The target is the DUF1795 domain-containing protein from Microvirgula.

Target sequence: MKLLLLKGLFVLGLVTRVHAATFSIPDLGVSFDAPDGFTELSSMEIALKYPPGRPPAFAAGNAERTTTIAYDLKTTLLPAESLQEVKSSLEAAFERAMPGLQWQQRKMVSLQGRQWIQLELVSQAIDTRIHSILLITSFRGRMLIFNFNSTREEFGKLEAALRQSMQTISLQ
Starting binder, a 74-residue minibinder: MLDEEYSAEDYYFLIYKILKDPGSPEAKRYIRIMRDSFNPFSRELLQDIIDYLNGDIDEGEFVQRVYEKLKRVL

Modelled complex:
Amino acid sequence: MKLLLLKGLFVLGLVTRVHAATFSIPDLGVSFDAPDGFTELSSMEIALKYPPGRPPAFAAGNAERTTTIAYDLKTTLLPAESLQEVKSSLEAAFERAMPGLQWQQRKMVSLQGRQWIQLELVSQAIDTRIHSILLITSFRGRMLIFNFNSTREEFGKLEAALRQSMQTISLQ
Amino acid sequence: MLDEEYSAEDYYFLIYKILKDPGSPEAKRYIRIMRDSFNPFSRELLQDIIDYLNGDIDEGEFVQRVYEKLKRVL
């Protein structure tokens, strides 16, 4: 038997394993862990997915791009004491922008000792439905938004991993 | 956090990659990105591509629709 096959396997093991990616932008003080196989979106993918002139600070997706995780720290001022009022305003804005959306959850949650608005909805895209989880909080007096976005079909497979990723959001 | 500006040529090349082989992994990723995009331009562009591939519009109409959309954003 050739030990070169075993040594080749050993060398691959030394390159490191595929891991859940921790994505961090130190200047923003935001980090999170994505599910296995997530990679950062390319510049063209960003341009295609997000409105011009307002790209997210970060976006990543699975290999098939059926699911994305993105965040942005908006210039919009958001004092922490205004979260409940802003939640109501955001709900109304989504209802206007997405006729026929189906709310799944609309609540305040505590993550890592911080209050977040959690808005969870299903909406219609071209020939498919999309499950979106939006987490919004005050960070450095500004609005920080995470968007976990998946086709409805893939959400059934990835839900546990996405909800685990939500728990890893760290704000410094 | 610099926005990159893309030329009409970049979008025509993207469209070419999709039309050449809509079933390829690369084309499918672009289609999925555009399908649920927060950018209305991308959703409308994808709809034109779908209409053309289904034979609902001919090449002349498709080219005109794409041209008019690119004029609005570029």

Everything said here about structure and binding was computed by predicting structures; none of it was measured.

The first mutant changed Phe38 to Glu. Phe38 sat in the loop after the binder's second helix, where its backbone hydrogen-bonded with the backbone of target Lys49 and its ring lay against Lys49, Tyr50 and Pro51. Predicted binding was greatly reduced, and the starting design remained the baseline. Glu38 could not be placed reliably, so its contacts are unknown. A likely reason is that a charged side chain could not replace an aromatic ring against Tyr50 and Pro51.

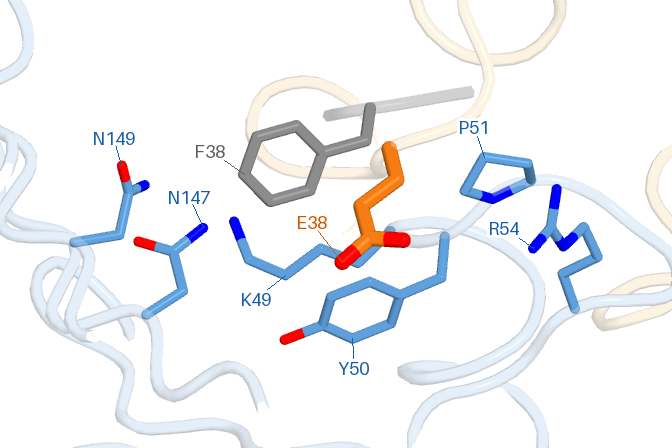
Phe38 to Glu, with the variant laid onto the earlier design's pose: old side chain gray, new one orange, and target residues, including Lys49, Tyr50 and Pro51, blue. Only one of the repeated predictions is pictured each time, with dashes for its possible hydrogen bonds; a bond that most other predictions lack is treated as absent in the text.

Next came Asp10 to Ile, in the binder's first helix. Asp10 was at the margin of the interface, with only slight contact to target Met44. The replacement was predicted to impair binding severely, so the baseline stayed as it was. Ile10 did rest against Met44, as one would expect of two hydrophobic side chains, but Asp36, elsewhere on the binder, lost its contact with target Ile130. That one lost contact does not obviously explain so large a drop.

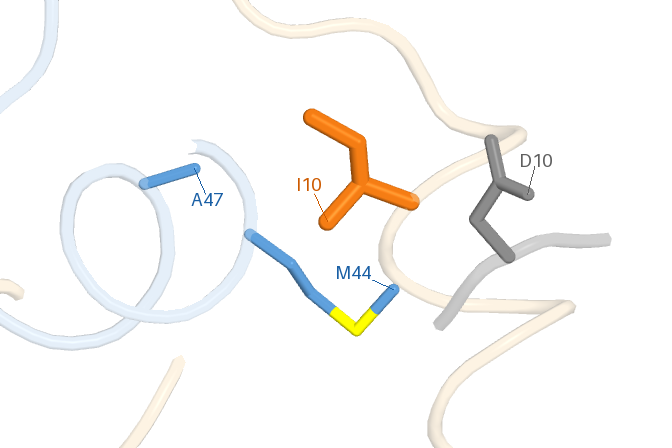
Asp10 to Ile, shown with target residues Met44 and Ala47.

Arg43 to Trp was a replacement in the binder's third helix. The arginine was near target Ile126 but made little contact with it. Predicted binding was much reduced, and the baseline did not change. Trp43 had no dependable position in the model, so there were no new contacts to interpret. Possibly the large, rigid ring system was hard to fit where a flexible, charged chain had been.

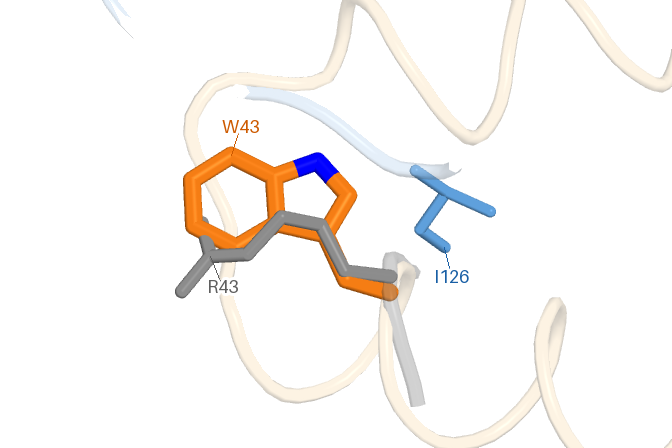
Arg43 to Trp, with the variant laid onto the earlier design's pose, near target Ile126.

The following mutant carried Asp36 to Ser, near the end of the second helix. Asp36 formed a salt bridge with target Lys49, hydrogen-bonded to Asn149 and touched Ile130. Predicted binding was improved, and the Ser36 design became the new baseline. The serine hydrogen-bonded to Lys49 through both its backbone and its side chain and kept the contact with Ile130, while the salt bridge and the bond to Asn149 were gone. Asn39 also lost its contact with Tyr50. Counting contacts would not have foretold the gain; perhaps a small, neutral group was easier to bury here than a full negative charge.

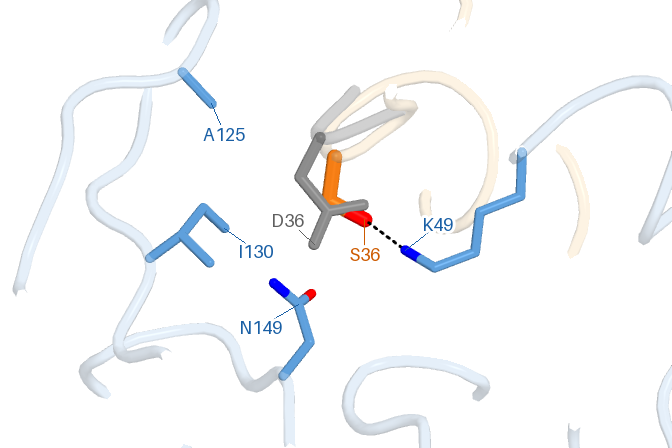
Asp36 to Ser, shown with target residues Lys49, Ala125, Ile130 and Asn149.

With Ser36 in place, Tyr30 was changed to Val. Tyr30 is in the second helix, and its ring lay against target Leu48. This replacement was predicted to impair binding by a wide margin, and the baseline was kept. Val30 hardly reached Leu48. Two other binder residues lost contacts as well: Tyr6 its hydrogen bond to the backbone of Met44, and Phe38 its packing against Lys49. The shorter side chain probably left Leu48 poorly covered.

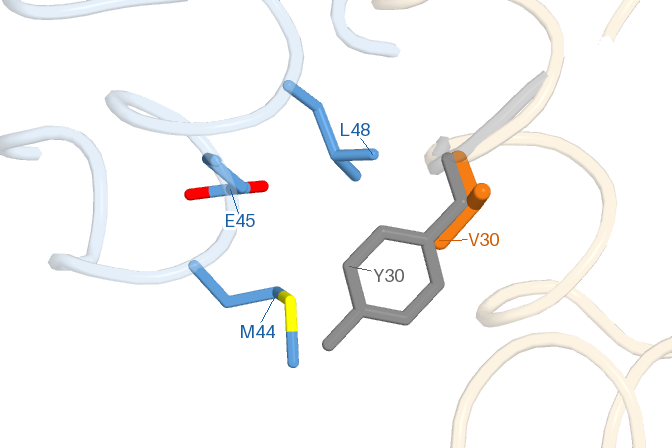
Tyr30 to Val, shown with target residues Met44, Glu45 and Leu48.

Leu14 to Ile was a subtler replacement, since the two side chains have the same atoms in a different branching pattern. Leu14, in the first helix, rested on target Leu48. Predicted binding was reduced, though not drastically, and the Ser36 design remained the baseline. Ile14 touched both Met44 and Leu48, and nearby Tyr6, Asp10 and Tyr11 gained contacts with Ser43, Met44 and Leu48 respectively. More contact therefore did not mean a better prediction. The difference in side-chain shape may have mattered, but the contacts do not show how.

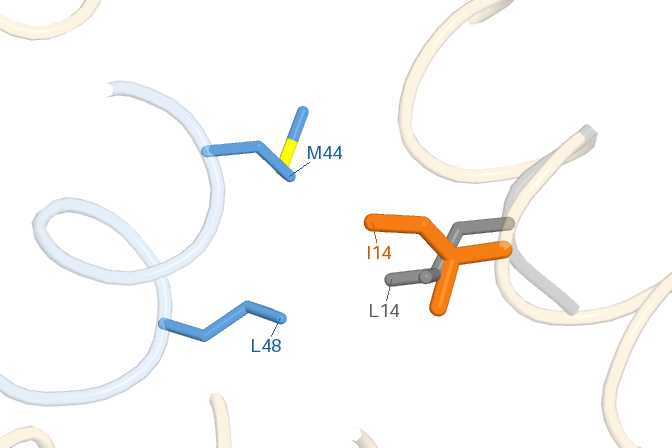
Leu14 to Ile, shown with target residues Met44 and Leu48.

Position 43 was then revisited with Arg43 to Tyr. As before, the arginine in the baseline only grazed target Ile126. The mutant's predicted binding was reduced, so it was not carried forward. Tyr43 did settle against Ile126, a firmer contact than the arginine had made. The extra contact evidently did not compensate; one possibility is that the arginine's positive charge was useful close to the target's Asp127.

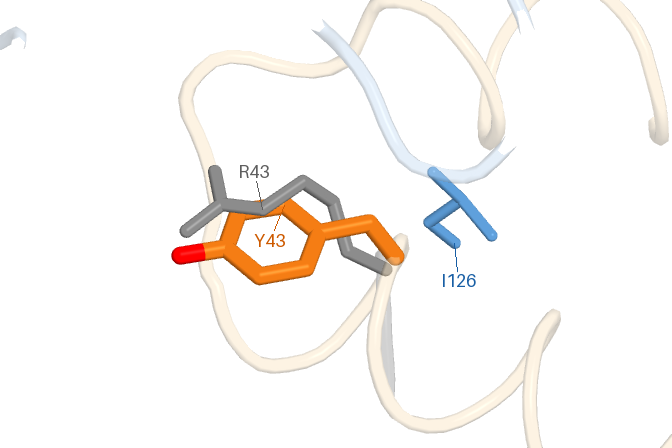
Arg43 to Tyr, shown with target residue Ile126.

Arg29 to Tyr changed a residue in the second helix whose side chain lay along target Arg65, with Glu64 close by. Predicted binding fell sharply, and the baseline was unchanged. The model gave no trustworthy placement for Tyr29, which leaves the cause open. Losing a positive charge close to Glu64 may have contributed.

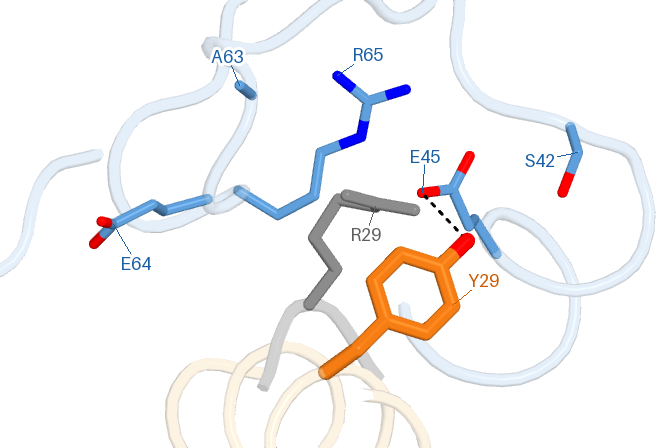
Arg29 to Tyr, shown with target residues Ser42, Glu45, Ala63, Glu64 and Arg65.

Ser37 to Thr tested the loop just before Phe38. The serine side chain hydrogen-bonded to the backbone of target Leu48 and Lys49 and also touched Lys49. Predicted binding was essentially unchanged, and Ser37 was retained. Thr37 kept all of those contacts, and Ile33 gained one with Glu45. This is reasonable, because threonine has the same hydroxyl group as serine and adds only a methyl.

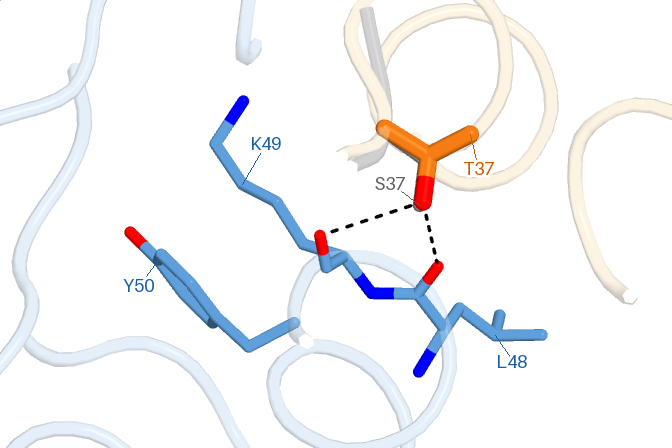
Ser37 to Thr, shown with target residues Leu48, Lys49 and Tyr50.

Phe38 to Pro returned to the loop. In the baseline, Phe38 still paired with Lys49 through the backbone and covered Lys49, Tyr50 and Pro51. The replacement was predicted to impair binding severely, and the baseline stood. Pro38 had no reliable position. Proline lacks both the aromatic ring and the backbone N-H of an ordinary residue, so it was probably a poor stand-in for a residue that used its ring and its backbone.

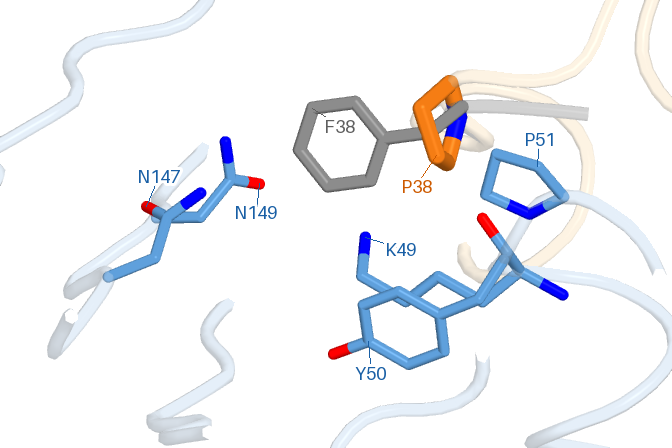
Phe38 to Pro, with the variant laid onto the earlier design's pose, near target residues Lys49, Tyr50, Pro51, Asn147 and Asn149.

Arg32 to Asn was made in the second helix. In the baseline, the arginine side chain formed a salt bridge with target Glu64, hydrogen-bonded to that residue's backbone, and lay against Glu64, Arg65 and Thr66. Predicted binding was improved, and the design with Ser36 and Asn32 became the new baseline. Asn32 kept the hydrogen bond to the backbone of Glu64 and the contacts with Arg65 and Thr66, but gave up the salt bridge. Around it, Arg29 gained contact with Ala63, and Arg43 with Ile126. A neutral side chain may have been more comfortable than an arginine beside the target's own Arg65.

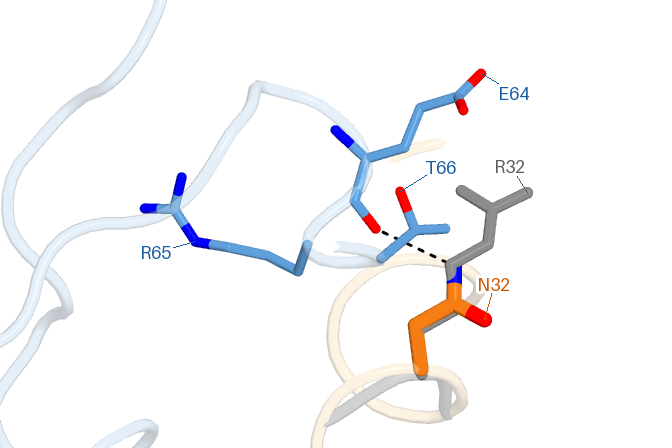
Arg32 to Asn, shown with target residues Glu64, Arg65 and Thr66.

Phe38 to Glu was then repeated on the new baseline, where Phe38 made the same contacts with Lys49, Tyr50 and Pro51 as before. Predicted binding was again greatly reduced, and the baseline was kept. Glu38 again lacked a dependable placement. The changes at positions 32 and 36 had not made this spot tolerant of a charged side chain, which fits its apparent need for an aromatic one.

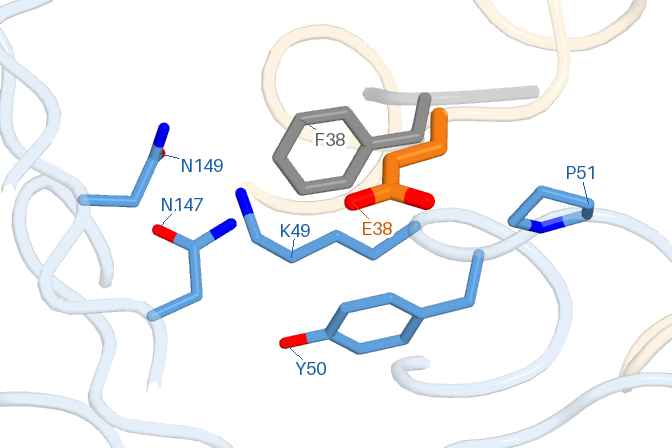
Phe38 to Glu on the newer baseline, with the variant laid onto the earlier design's pose, near target residues Lys49, Tyr50, Pro51, Asn147 and Asn149.

Gln64 to Arg was a replacement in the fourth helix, at a position with no lasting contact with the target. Predicted binding was about the same, and Gln64 stayed. Arg64 made no steady contact either, so a neutral result is what its location would suggest.

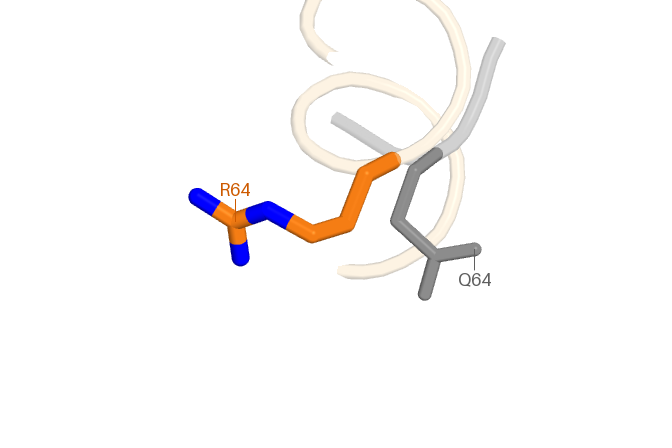
Gln64 to Arg, where no target residue is close enough to be drawn.

Tyr6 to Arg altered the loop ahead of the first helix. Tyr6 touched target Ser43, Met44 and Ala47, and its side chain hydrogen-bonded to the backbone of Met44. Predicted binding was roughly level with the baseline, which was left as it was. Arg6 hydrogen-bonded to Ser43 and kept contact with Ala47. Tyr11 and Leu14 picked up contacts with Met44, and Asn39 one with Pro51. These new contacts may have offset the loss of the tyrosine's own.

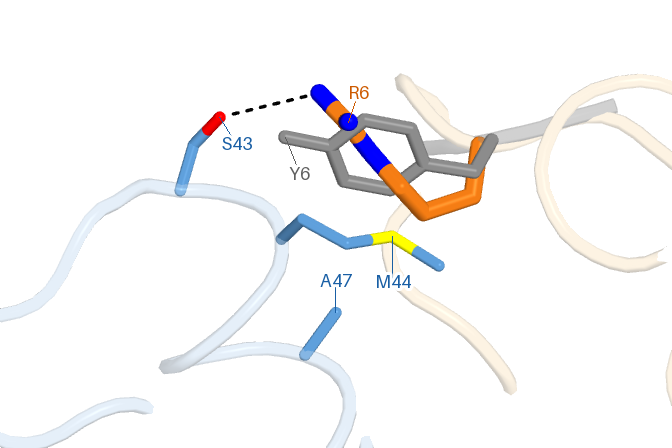
Tyr6 to Arg, shown with target residues Ser43, Met44 and Ala47.

Met34 to His replaced a second-helix residue that rested on target Leu48. Predicted binding was reduced by a large amount, and the baseline held. His34 still touched Leu48. Tyr11, Gln47 and Ile50 gained contacts, while Asn32, Ile33 and Arg43 lost theirs with Arg65, Leu41 and Ile126. A likely reason is that the more polar histidine suited the greasy surface of Leu48 less well than methionine did.

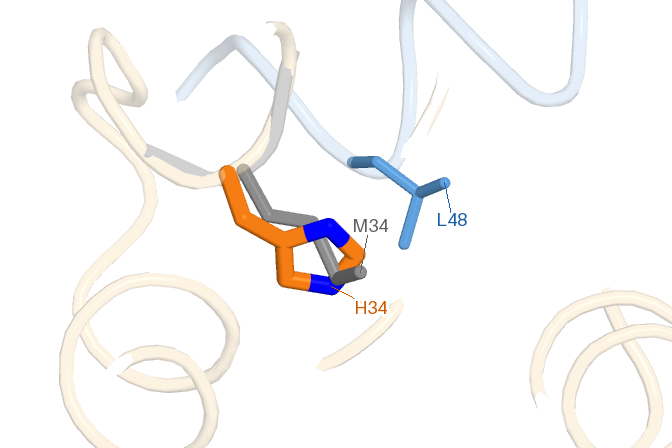
Met34 to His, shown with target residue Leu48.

The best design overall was therefore the start with Asp36 to Ser and Arg32 to Asn, and its predicted binding was far better than the start's.

Final binder: MLDEEYSAEDYYFLIYKILKDPGSPEAKRYINIMRSSFNPFSRELLQDIIDYLNGDIDEGEFVQRVYEKLKRVL

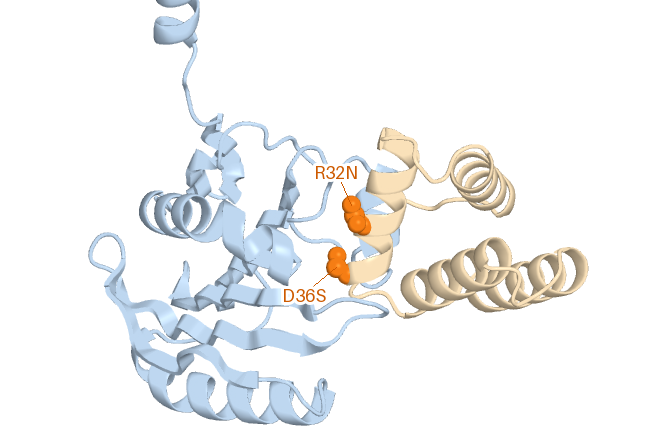
The whole final complex, with the target pale blue, the binder pale orange, and the side chains that differ from the start as orange spheres.

Taken together, the predictions favor a binder that covers target Leu48 with hydrophobic side chains. Leu14, Tyr30 and Met34 all touched it, and Ile, Val and His in their respective places all did worse. Next to this patch, position 38 needs an aromatic residue against Lys49, Tyr50 and Pro51; Glu and Pro both failed there in the predictions. Position 37 needs a small side chain with a hydroxyl, and Ser and Thr were equivalent.

Charge has to be judged position by position. Near Lys49 and Ile130, Ser36 was favored over Asp, and near Glu64 and Arg65, Asn32 was favored over Arg, so a salt bridge is not automatically worth keeping. Arg was still preferred to Tyr at position 29, and to both Trp and Tyr at position 43. Arg35, which paired with Asp127 in the final model, was never varied, so its importance is only suggested by its contacts.

At the edge, position 6 accepted Tyr or Arg, while Ile at position 10 was strongly disfavored for reasons the contacts leave unclear. Position 64 lies outside the interface, and the one change tried there made no difference. What to avoid, on these predictions, is polar or shortened side chains over Leu48, anything but an aromatic at position 38, and the assumption that an added contact means stronger binding.